The target is an EthD family reductase from Chloroflexota, possibly a single domain of the full protein. Its site combines a helical stretch, a neighbouring strand and the loop between them. The binder is a nanobody of 124 residues, and both chains are numbered sequentially rather than by an antibody scheme.

Target sequence: MKLVALYKKPADPEAFEKRYFEGHAPLMEQVPGLQEMKITRFKRTLAGEGFYMMVEMDFGDKETFNAAMQSQEMAAAGKDVNEFAADILTLMIAK

Starting nanobody: QVQLQESGGGLVQAGGSLRLSCAASEHNEDILKYGWFRQAPGKEREFVAAIPKYSDRTYYADSVKGRFTISRDNAKRTQYLQMSSLKPEDTAVYYCAARETLGKKFTESSFDYWGQGTQVTVSS

Predicted structure:
């Protein structure tokens, strides 16, 4: 099971990426059971609403995912991302 | 395509020190973590150390903790492995590596780019 974050284009992409990779990503790496974080940056939109960046956070099985979602480390990461990206973030659960 | 080039390998006496360098041929904005692996004769390639490109949280194999230090200089596109208190068991080919992902799974398949390796030999 994966947690998937979609980010719309931030007002200042350089500042957003600095905050994300220097501040936020280290907090996400502390979440128990996190195996991999895959980052995709989008070049351009061909149709529909545009997005800037996608992050896929792989936790493996459902039990590991549910424990991660209830962890204090995930709560801290959630608080952090809301400080700088709440208005551009869509957060989804994927298989 | 980014290419990685190791340097600084060689022969050193037990208890000695050696510094490995790994330079990338070009900037690659997709690289998020650097690492070192090693392979002794007859053994599988094993994880040694890793450092994120954009933070200072380092990771070490238990066998090298307290003796090895990984670092990076992003302006020079270079990572370093400072090896101290070397033992004959540290004798191996050392590979620098880089990956486009984050996470704490440090296997050979987790890394996307590899150097050709540099020999480190620790004599007793």
């Amino acid at each position: 099971m994966k947690l998937v974050a979609l980010y719309k284009k931030p007002a200042d992409p350089e500042a957003f990426e600095k905050r994300y990779f220097e501040g936020h990503a280290p907090l996400m790496e502390q979440v128990p059971g996190l195996q991999e974080m895959k980052i995709t940056r989008f070049k351009r939109t061909l149709a529909g609403e545009g997005f800037y960046m996608m992050v896929e956070m792989d936790f493996g099985d459902k039990e590991t995912f549910n424990a991660a979602m209830q962890s204090q480390e995930m709560a801290a990461a959630g608080k952090d991302v809301n400080e700088f990206a709440a208005d551009i973030l869509t957060l989804m659960i994927a298989k | 395509q980014v290419q990685l080039q190791e340097s600084g390998g060689g022969l050193v006496q037990a208890g000695g020190s050696l510094r490995l360098s790994c330079a990338a041929s070009e900037h690659n904005e997709d690289i998020l973590k650097y690492g070192w692996f090693r392979q002794a004769p007859g053994k599988e390639r094993e994880f040694v150390a890793a450092i994120p490109k954009y933070s200072d949280r380092t990771y070490y194999a238990d066998s090298v903790k307290g003796r090895f230090t990984i670092s990076r200089d992003n302006a020079k596109r270079t990572q370093y492995l400072q090896m101290s208190s070397l033992k004959p068991e540290d004798t191996a080919v050392y590979y620098c590596a880089a990956r486009e992902t984050l996470g704490k799974k440090f296997t050979e398949s987790s890394f996307d780019y590899w150097g050709q390796g540099t020999q480190v030999t620790v004599s007793s």

On the target, the helix presents F21, E22, A25, P26 and E29, the loop G33 and L34, and the strand Q35 through I39, plus R41. The nanobody reaches them with all three of its binding loops, CDR1, CDR2 and CDR3. Each chain has its own E29.

All structures and outcomes here come from computation, with nothing measured in a laboratory. Each candidate makes one or more swaps in the nanobody and is compared with the working design, the best so far.

Might the L102S candidate be expected to bind the target more poorly?

Result: Yes, much poorer binding is expected. In CDR3, L102 rests against target E29 and M37 and forms a backbone-to-backbone hydrogen bond with M37. With serine, the model finds no reliable placement for the nanobody. A small polar side chain probably cannot replace leucine's nonpolar bulk. The starting design stays.

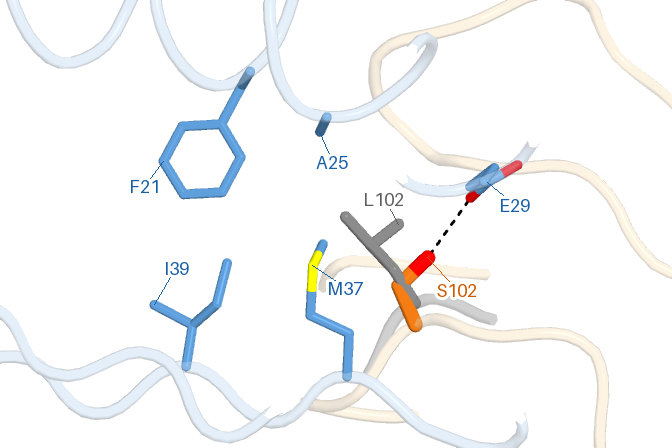
L102S near target F21, A25, E29, M37 and I39, with the old side chain gray, the new one orange and target residues blue. Each close-up shows one of several predicted models, with close polar atoms joined by dashes; a bond that most other predictions lack is treated as absent in the text.

Would S55T/K105R/F111Y be a gain or a loss for binding?

Result: Neither, as predicted binding is about the same. Threonine shifts the contact at CDR2 position 55 from target P26 to E22. In CDR3, either residue at 105 only grazes target Q35, and 111 has no lasting contact. Binder T101 loses its hydrogen bond to target E36. These conservative swaps seem tolerated together, but are not kept.

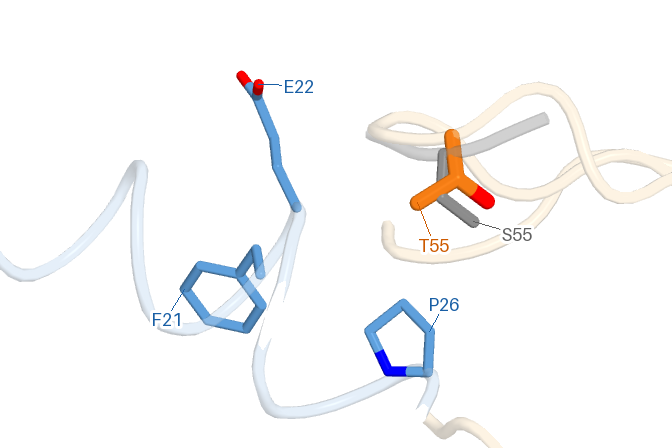
S55T beside target F21, E22 and P26.

Suppose K104P is introduced. What happens to binding?

Result: Predicted binding increases. K104 in CDR3 hydrogen-bonds to the backbone of target E29, whereas proline lies against target L34. Binder L102 also gains contact with target F21 and I39. The nonpolar ring suits a leucine neighbour, and its rigidity may help seat the loop. K104P enters the working design.

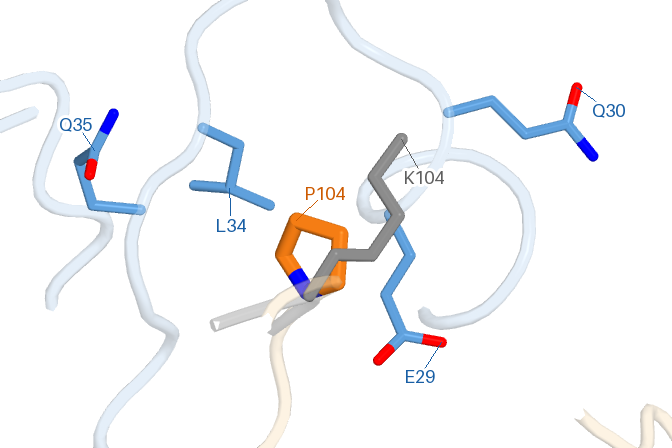
K104P with target E29, Q30, L34 and Q35.

Does E29D/Y54F/Y59K bring stronger binding than the working design?

Result: No, modelled binding roughly matches it. Binder position 29 in CDR1 holds target R41 through its backbone, which aspartate does equally well. In CDR2, F54 meets target F21 as tyrosine did, so the hydroxyl appears dispensable. K59 gives up Y59's hydrogen bond to target E29, while binder R57 gains contact with target P26. The swaps are set aside.

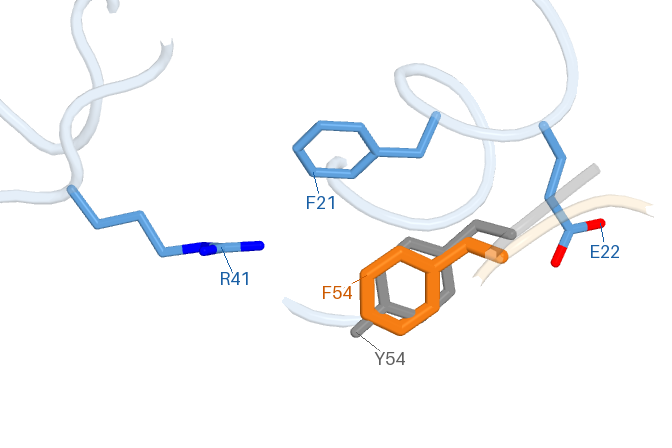
Y54F near target F21, E22 and R41.

Is binding increased, decreased or unchanged by D30N/Y54F/S55R/G103D?

Result: Predicted binding is greatly decreased, and no dependable complex emerges. D30N removes the charge behind a CDR1 salt bridge to target R41. G103D puts an acid where the CDR3 backbone bonds to target E29, itself acidic, and S55R adds bulk near target F21 and P26. Y54F was tolerated earlier, so the other three are likelier causes. None is kept.

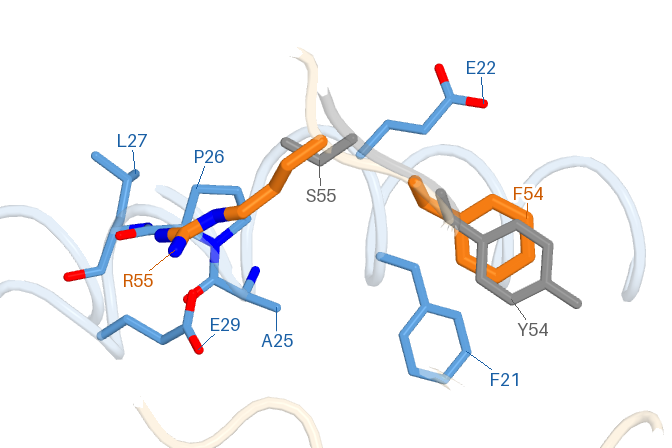
Y54F and S55R laid onto the earlier design's pose, with target F21, E22, A25, P26, L27 and E29.

Might K33G/P52T/S55T/K105R be expected to weaken binding?

Result: Yes, weaker binding is expected. Glycine at 33 in CDR1 forfeits the salt bridge to target E29, and binder L102 no longer rests on target M37. Positions 52 and 55 make little or no contact, before or after. R105 adds contacts with target Q35 and salt bridges to target E36 and D58, yet these evidently do not compensate. Losing K33 is a plausible cause, though it is not tested alone. The working design stands.

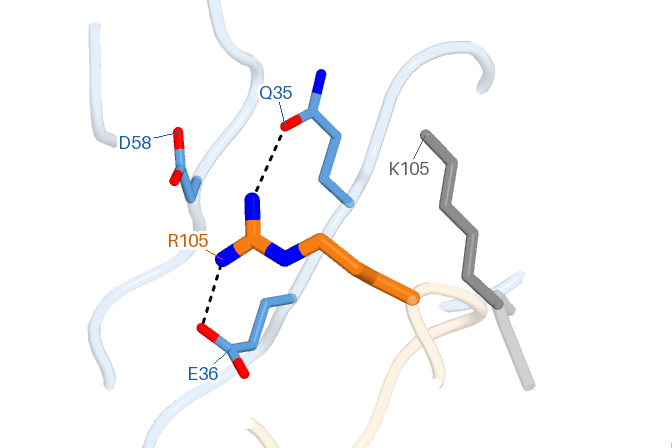
K105R with target Q35, E36 and D58.

Would L32F/S109E/S110R be a gain or a loss?

Result: A predicted gain. In CDR1, F32 keeps leucine's contacts with target F21 and I39 and also reaches R41. In CDR3, position 109 stays clear of the target, while R110 forms a salt bridge to target E36 that serine could not. Binder R99 now pairs with E36 too, and binder K105 settles against target Q35. A broader nonpolar surface and better charge pairing could both contribute. All three swaps are carried forward.

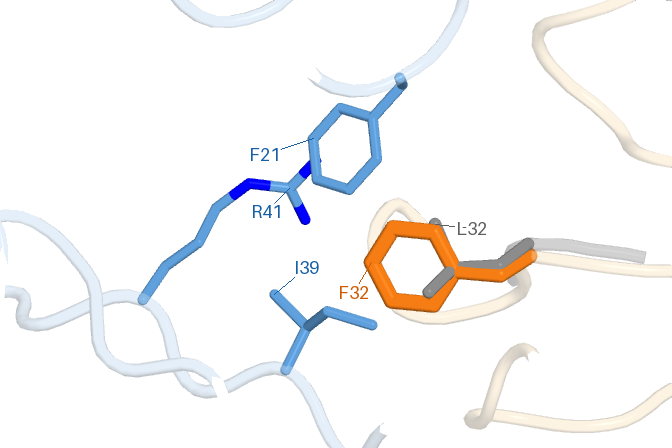
L32F beside target F21, I39 and R41.

Suppose K105R is made alone. What happens to binding?

Result: Predicted binding stays about level. Lysine both touches and hydrogen-bonds to target Q35, and arginine keeps only the touch. Its earlier salt bridges do not reappear, suggesting that they depended on that candidate's other swaps. Either long, basic side chain seems acceptable, and K105 remains.

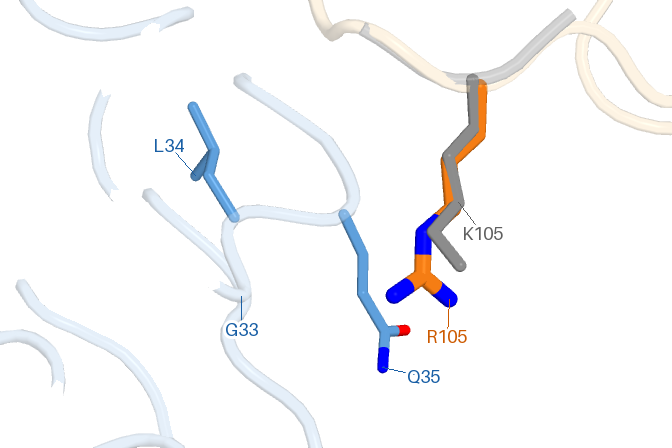
K105R near target G33, L34 and Q35.

Does E29P in the nanobody bring stronger binding?

Result: No, computed binding is about equal. Proline preserves the backbone hydrogen bond to target R41. Since glutamate, aspartate and proline all support that bond, the side chain probably matters little. The swap is not adopted.

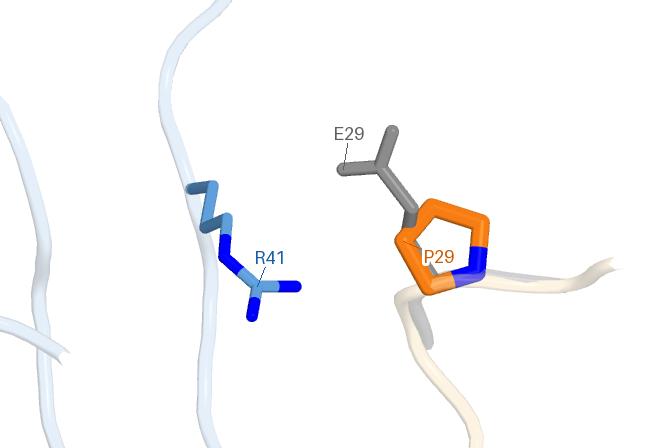
Binder swap E29P beside target R41.

How would you classify the effect of T101Y on binding: increased, decreased or unchanged?

Result: Sharply decreased, by prediction. T101 in CDR3 lies against target E36 and K38 and hydrogen-bonds to E36. Tyrosine retains only the packing against E36. Three other links disappear: binder R99 to target E36, binder L102 to target I39, and binder K105's hydrogen bond to target Q35. The larger side chain probably disturbs the loop's fit along the strand, so T101 stays.

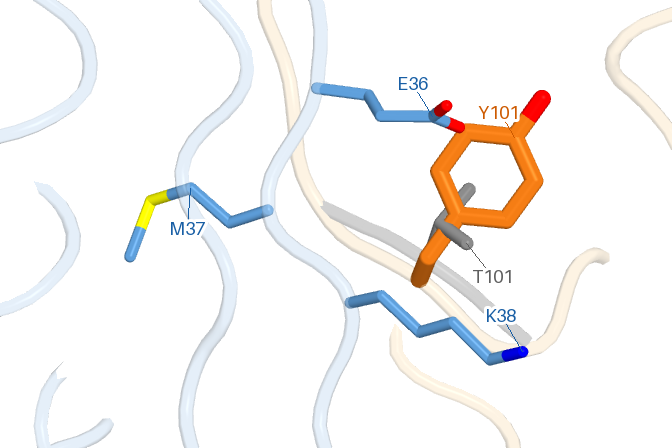
T101Y with target E36, M37 and K38.

Might F32Y/Y59L/G103E be expected to bind more poorly?

Result: Yes, far poorer binding is expected, with no trustworthy arrangement of the two proteins. F32Y adds a hydroxyl near target F21 and I39. Y59L removes a hydrogen bond to target E29, and G103E places negative charge near that same glutamate. Their separate effects are unknown, and the candidate is dropped.

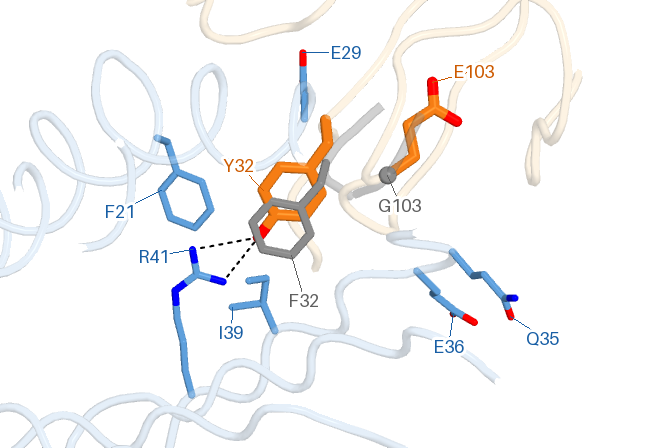
F32Y and G103E with target F21, E29, Q35, E36, I39 and R41.

Would D30E/R99H/T101K be a gain or a loss?

Result: A large predicted loss. Locally things look reasonable: E30 keeps the salt bridge to target R41, H99 trades a salt bridge to target E36 for a hydrogen bond, and K101 gains a salt bridge to E36. However, binder E29 and F32 lose their contacts with target R41, and binder K33 parts from target E29. New contacts from binder Y54 to target R41 and binder R57 to target P26 suggest a shifted nanobody. Extra length at 101 may again be responsible, but it is not isolated. The working design is unchanged.

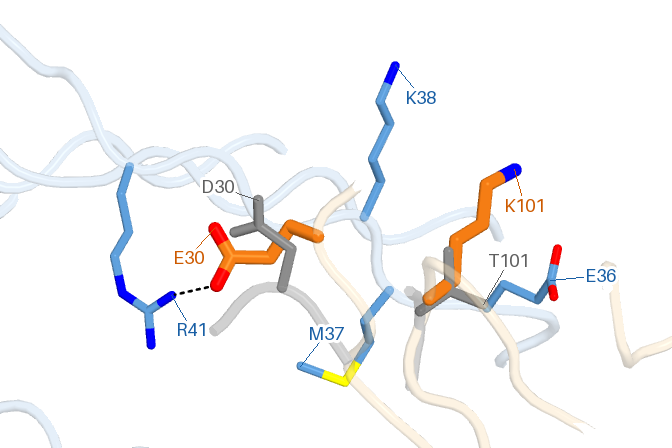
T101K and D30E with target E36, M37, K38 and R41.

Suppose F32G/Y59Q/P104A is introduced. What happens to binding?

Result: Predicted binding falls steeply. G32 loses the contacts with target F21, I39 and R41, and Q59 makes no stable bond to target E29. A104 merely brushes that glutamate, where proline had rested on target L34. The salt bridges from binder D30 to target R41 and binder R99 to target E36 also vanish. Removing so much packing probably loosens the whole interface. The swaps are discarded.

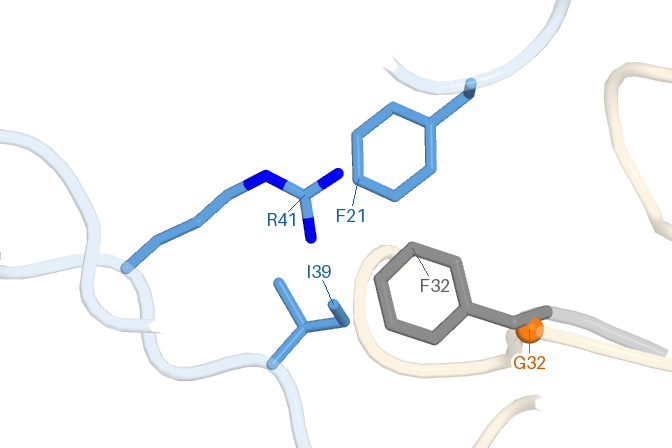
F32G near target F21, I39 and R41.

Does S55T/R57D/K105R/D112A bring stronger binding?

Result: Yes, stronger binding is predicted. T55 settles against target E22, which serine only skimmed. D57 in CDR2 grazes target P26, R105 touches target Q35 without lysine's hydrogen bond, and CDR3 position 112 stays out of contact. Binder R110 adds packing against target E36, while binder F32 leaves target R41. These modest changes do not clearly explain the gain, and K105R alone was neutral. All four swaps join the working design.

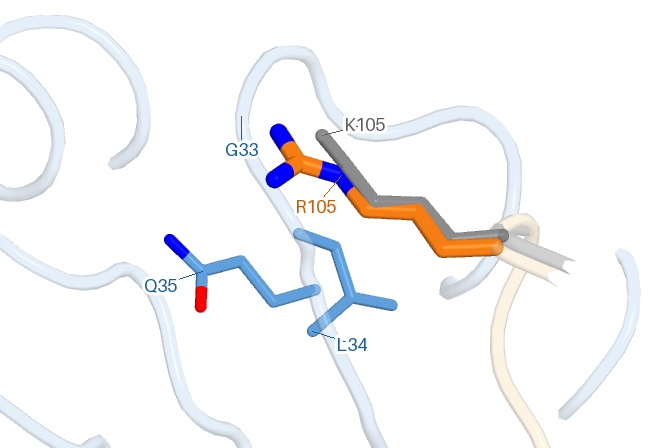
K105R beside target G33, L34 and Q35.

Classify the effect of G103P on binding as increased, decreased or unchanged.

Result: Heavily decreased in the prediction, which yields no convincing complex. The backbone of G103 hydrogen-bonds to target E29. Proline restricts the backbone and lacks an amide hydrogen to donate. Together with the acidic swaps here, this suggests that the position needs glycine's small size or flexibility. G103 stays.

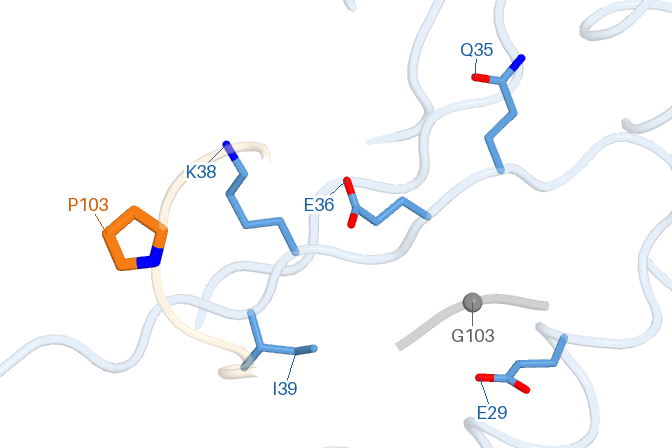
G103P laid onto the earlier design's pose, with target E29, Q35, E36, K38 and I39.

Might F32S/Y59F/L102N be expected to weaken binding?

Result: Yes, a severe weakening is expected, and the model cannot settle on a binding position. Binder F32 and L102 both cover target F21 and I39, with L102 also on M37. Polar replacements would leave this greasy patch poorly matched. Y59F additionally removes the hydroxyl that can bond to target E29. The candidate is not retained.

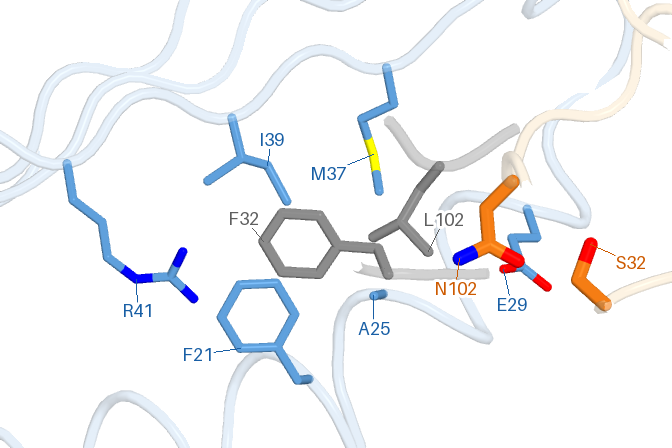
L102N and F32S with target F21, A25, E29, M37, I39 and R41.

Would E29M/D30E/T55I/G103L be a gain or a loss?

Result: A large predicted loss, with no credible placement on the target. Binder positions 29 and 30 previously held target R41, T55 met target E22, and G103 bonded to target E29. Leucine is uncharged, so repulsion cannot be the shared problem at 103. Crowding or backbone strain would fit all the swaps there, although the other three changes may contribute. The working design stands.

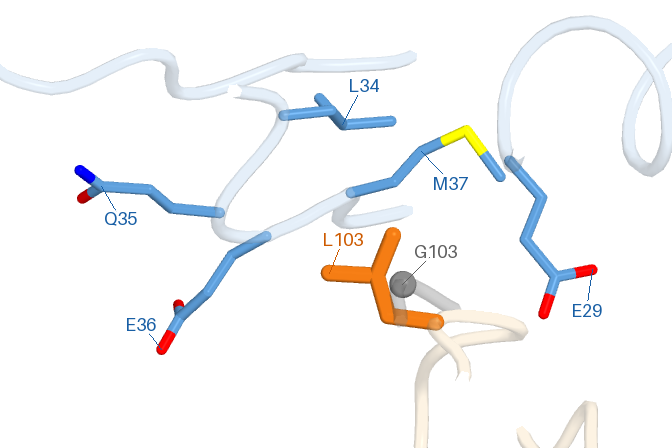
G103L with target E29, L34, Q35, E36 and M37.

Suppose L102Q is introduced. What happens to binding?

Result: Predicted binding drops sharply. Glutamine keeps the backbone bond to target M37 and the packing on M37 and I39, but loses target F21. Binder R110 also stops packing against target E36. As with serine and asparagine, a polar side chain seems ill suited to this patch, even when the backbone pairing survives. L102 stays.

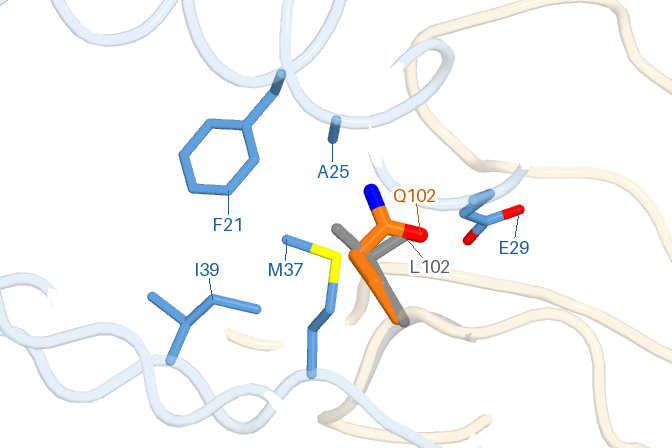
L102Q near target F21, A25, E29, M37 and I39.

The best design overall carries L32F/S55T/R57D/K104P/K105R/S109E/S110R/D112A. It is predicted to bind far better than the starting nanobody, and its interface is modelled with confidence.

Final nanobody: QVQLQESGGGLVQAGGSLRLSCAASEHNEDIFKYGWFRQAPGKEREFVAAIPKYTDDTYYADSVKGRFTISRDNAKRTQYLQMSSLKPEDTAVYYCAARETLGPRFTEERFAYWGQGTQVTVSS

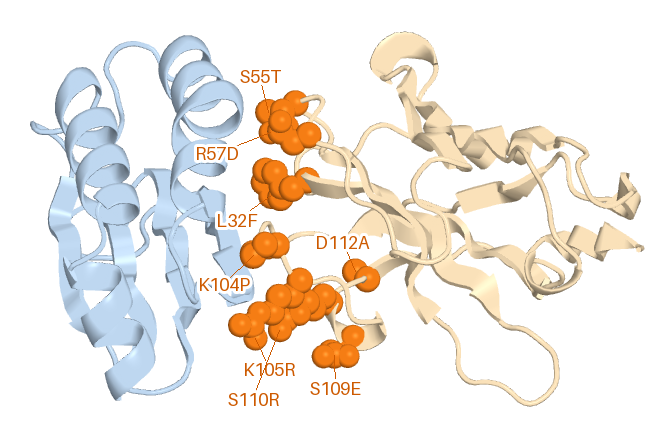
The whole final complex, with the target pale blue, the binder pale orange and side chains that differ from the start as orange spheres.

Against this target, the predictions favor nonpolar cover for its F21, M37 and I39, supplied by leucine at binder 102 and phenylalanine at 32, with an aromatic ring at 54 also meeting F21. The best evidence concerns binder CDR3 positions 101 to 104: a compact threonine beside target E36 and K38, leucine pairing backbones with target M37, glycine at target E29, and proline against target L34.

Around this core, the favored designs pair opposite charges: binder D30 with target R41, binder K33 with target E29, and binder R99 and R110 with target E36. That support comes from combined swaps and is less certain. Binder positions 29 and 105 allow some variation. The predictions argue against polar residues at 102, large ones at 101, replacing glycine at 103, and accepting a new salt bridge at the expense of the existing fit.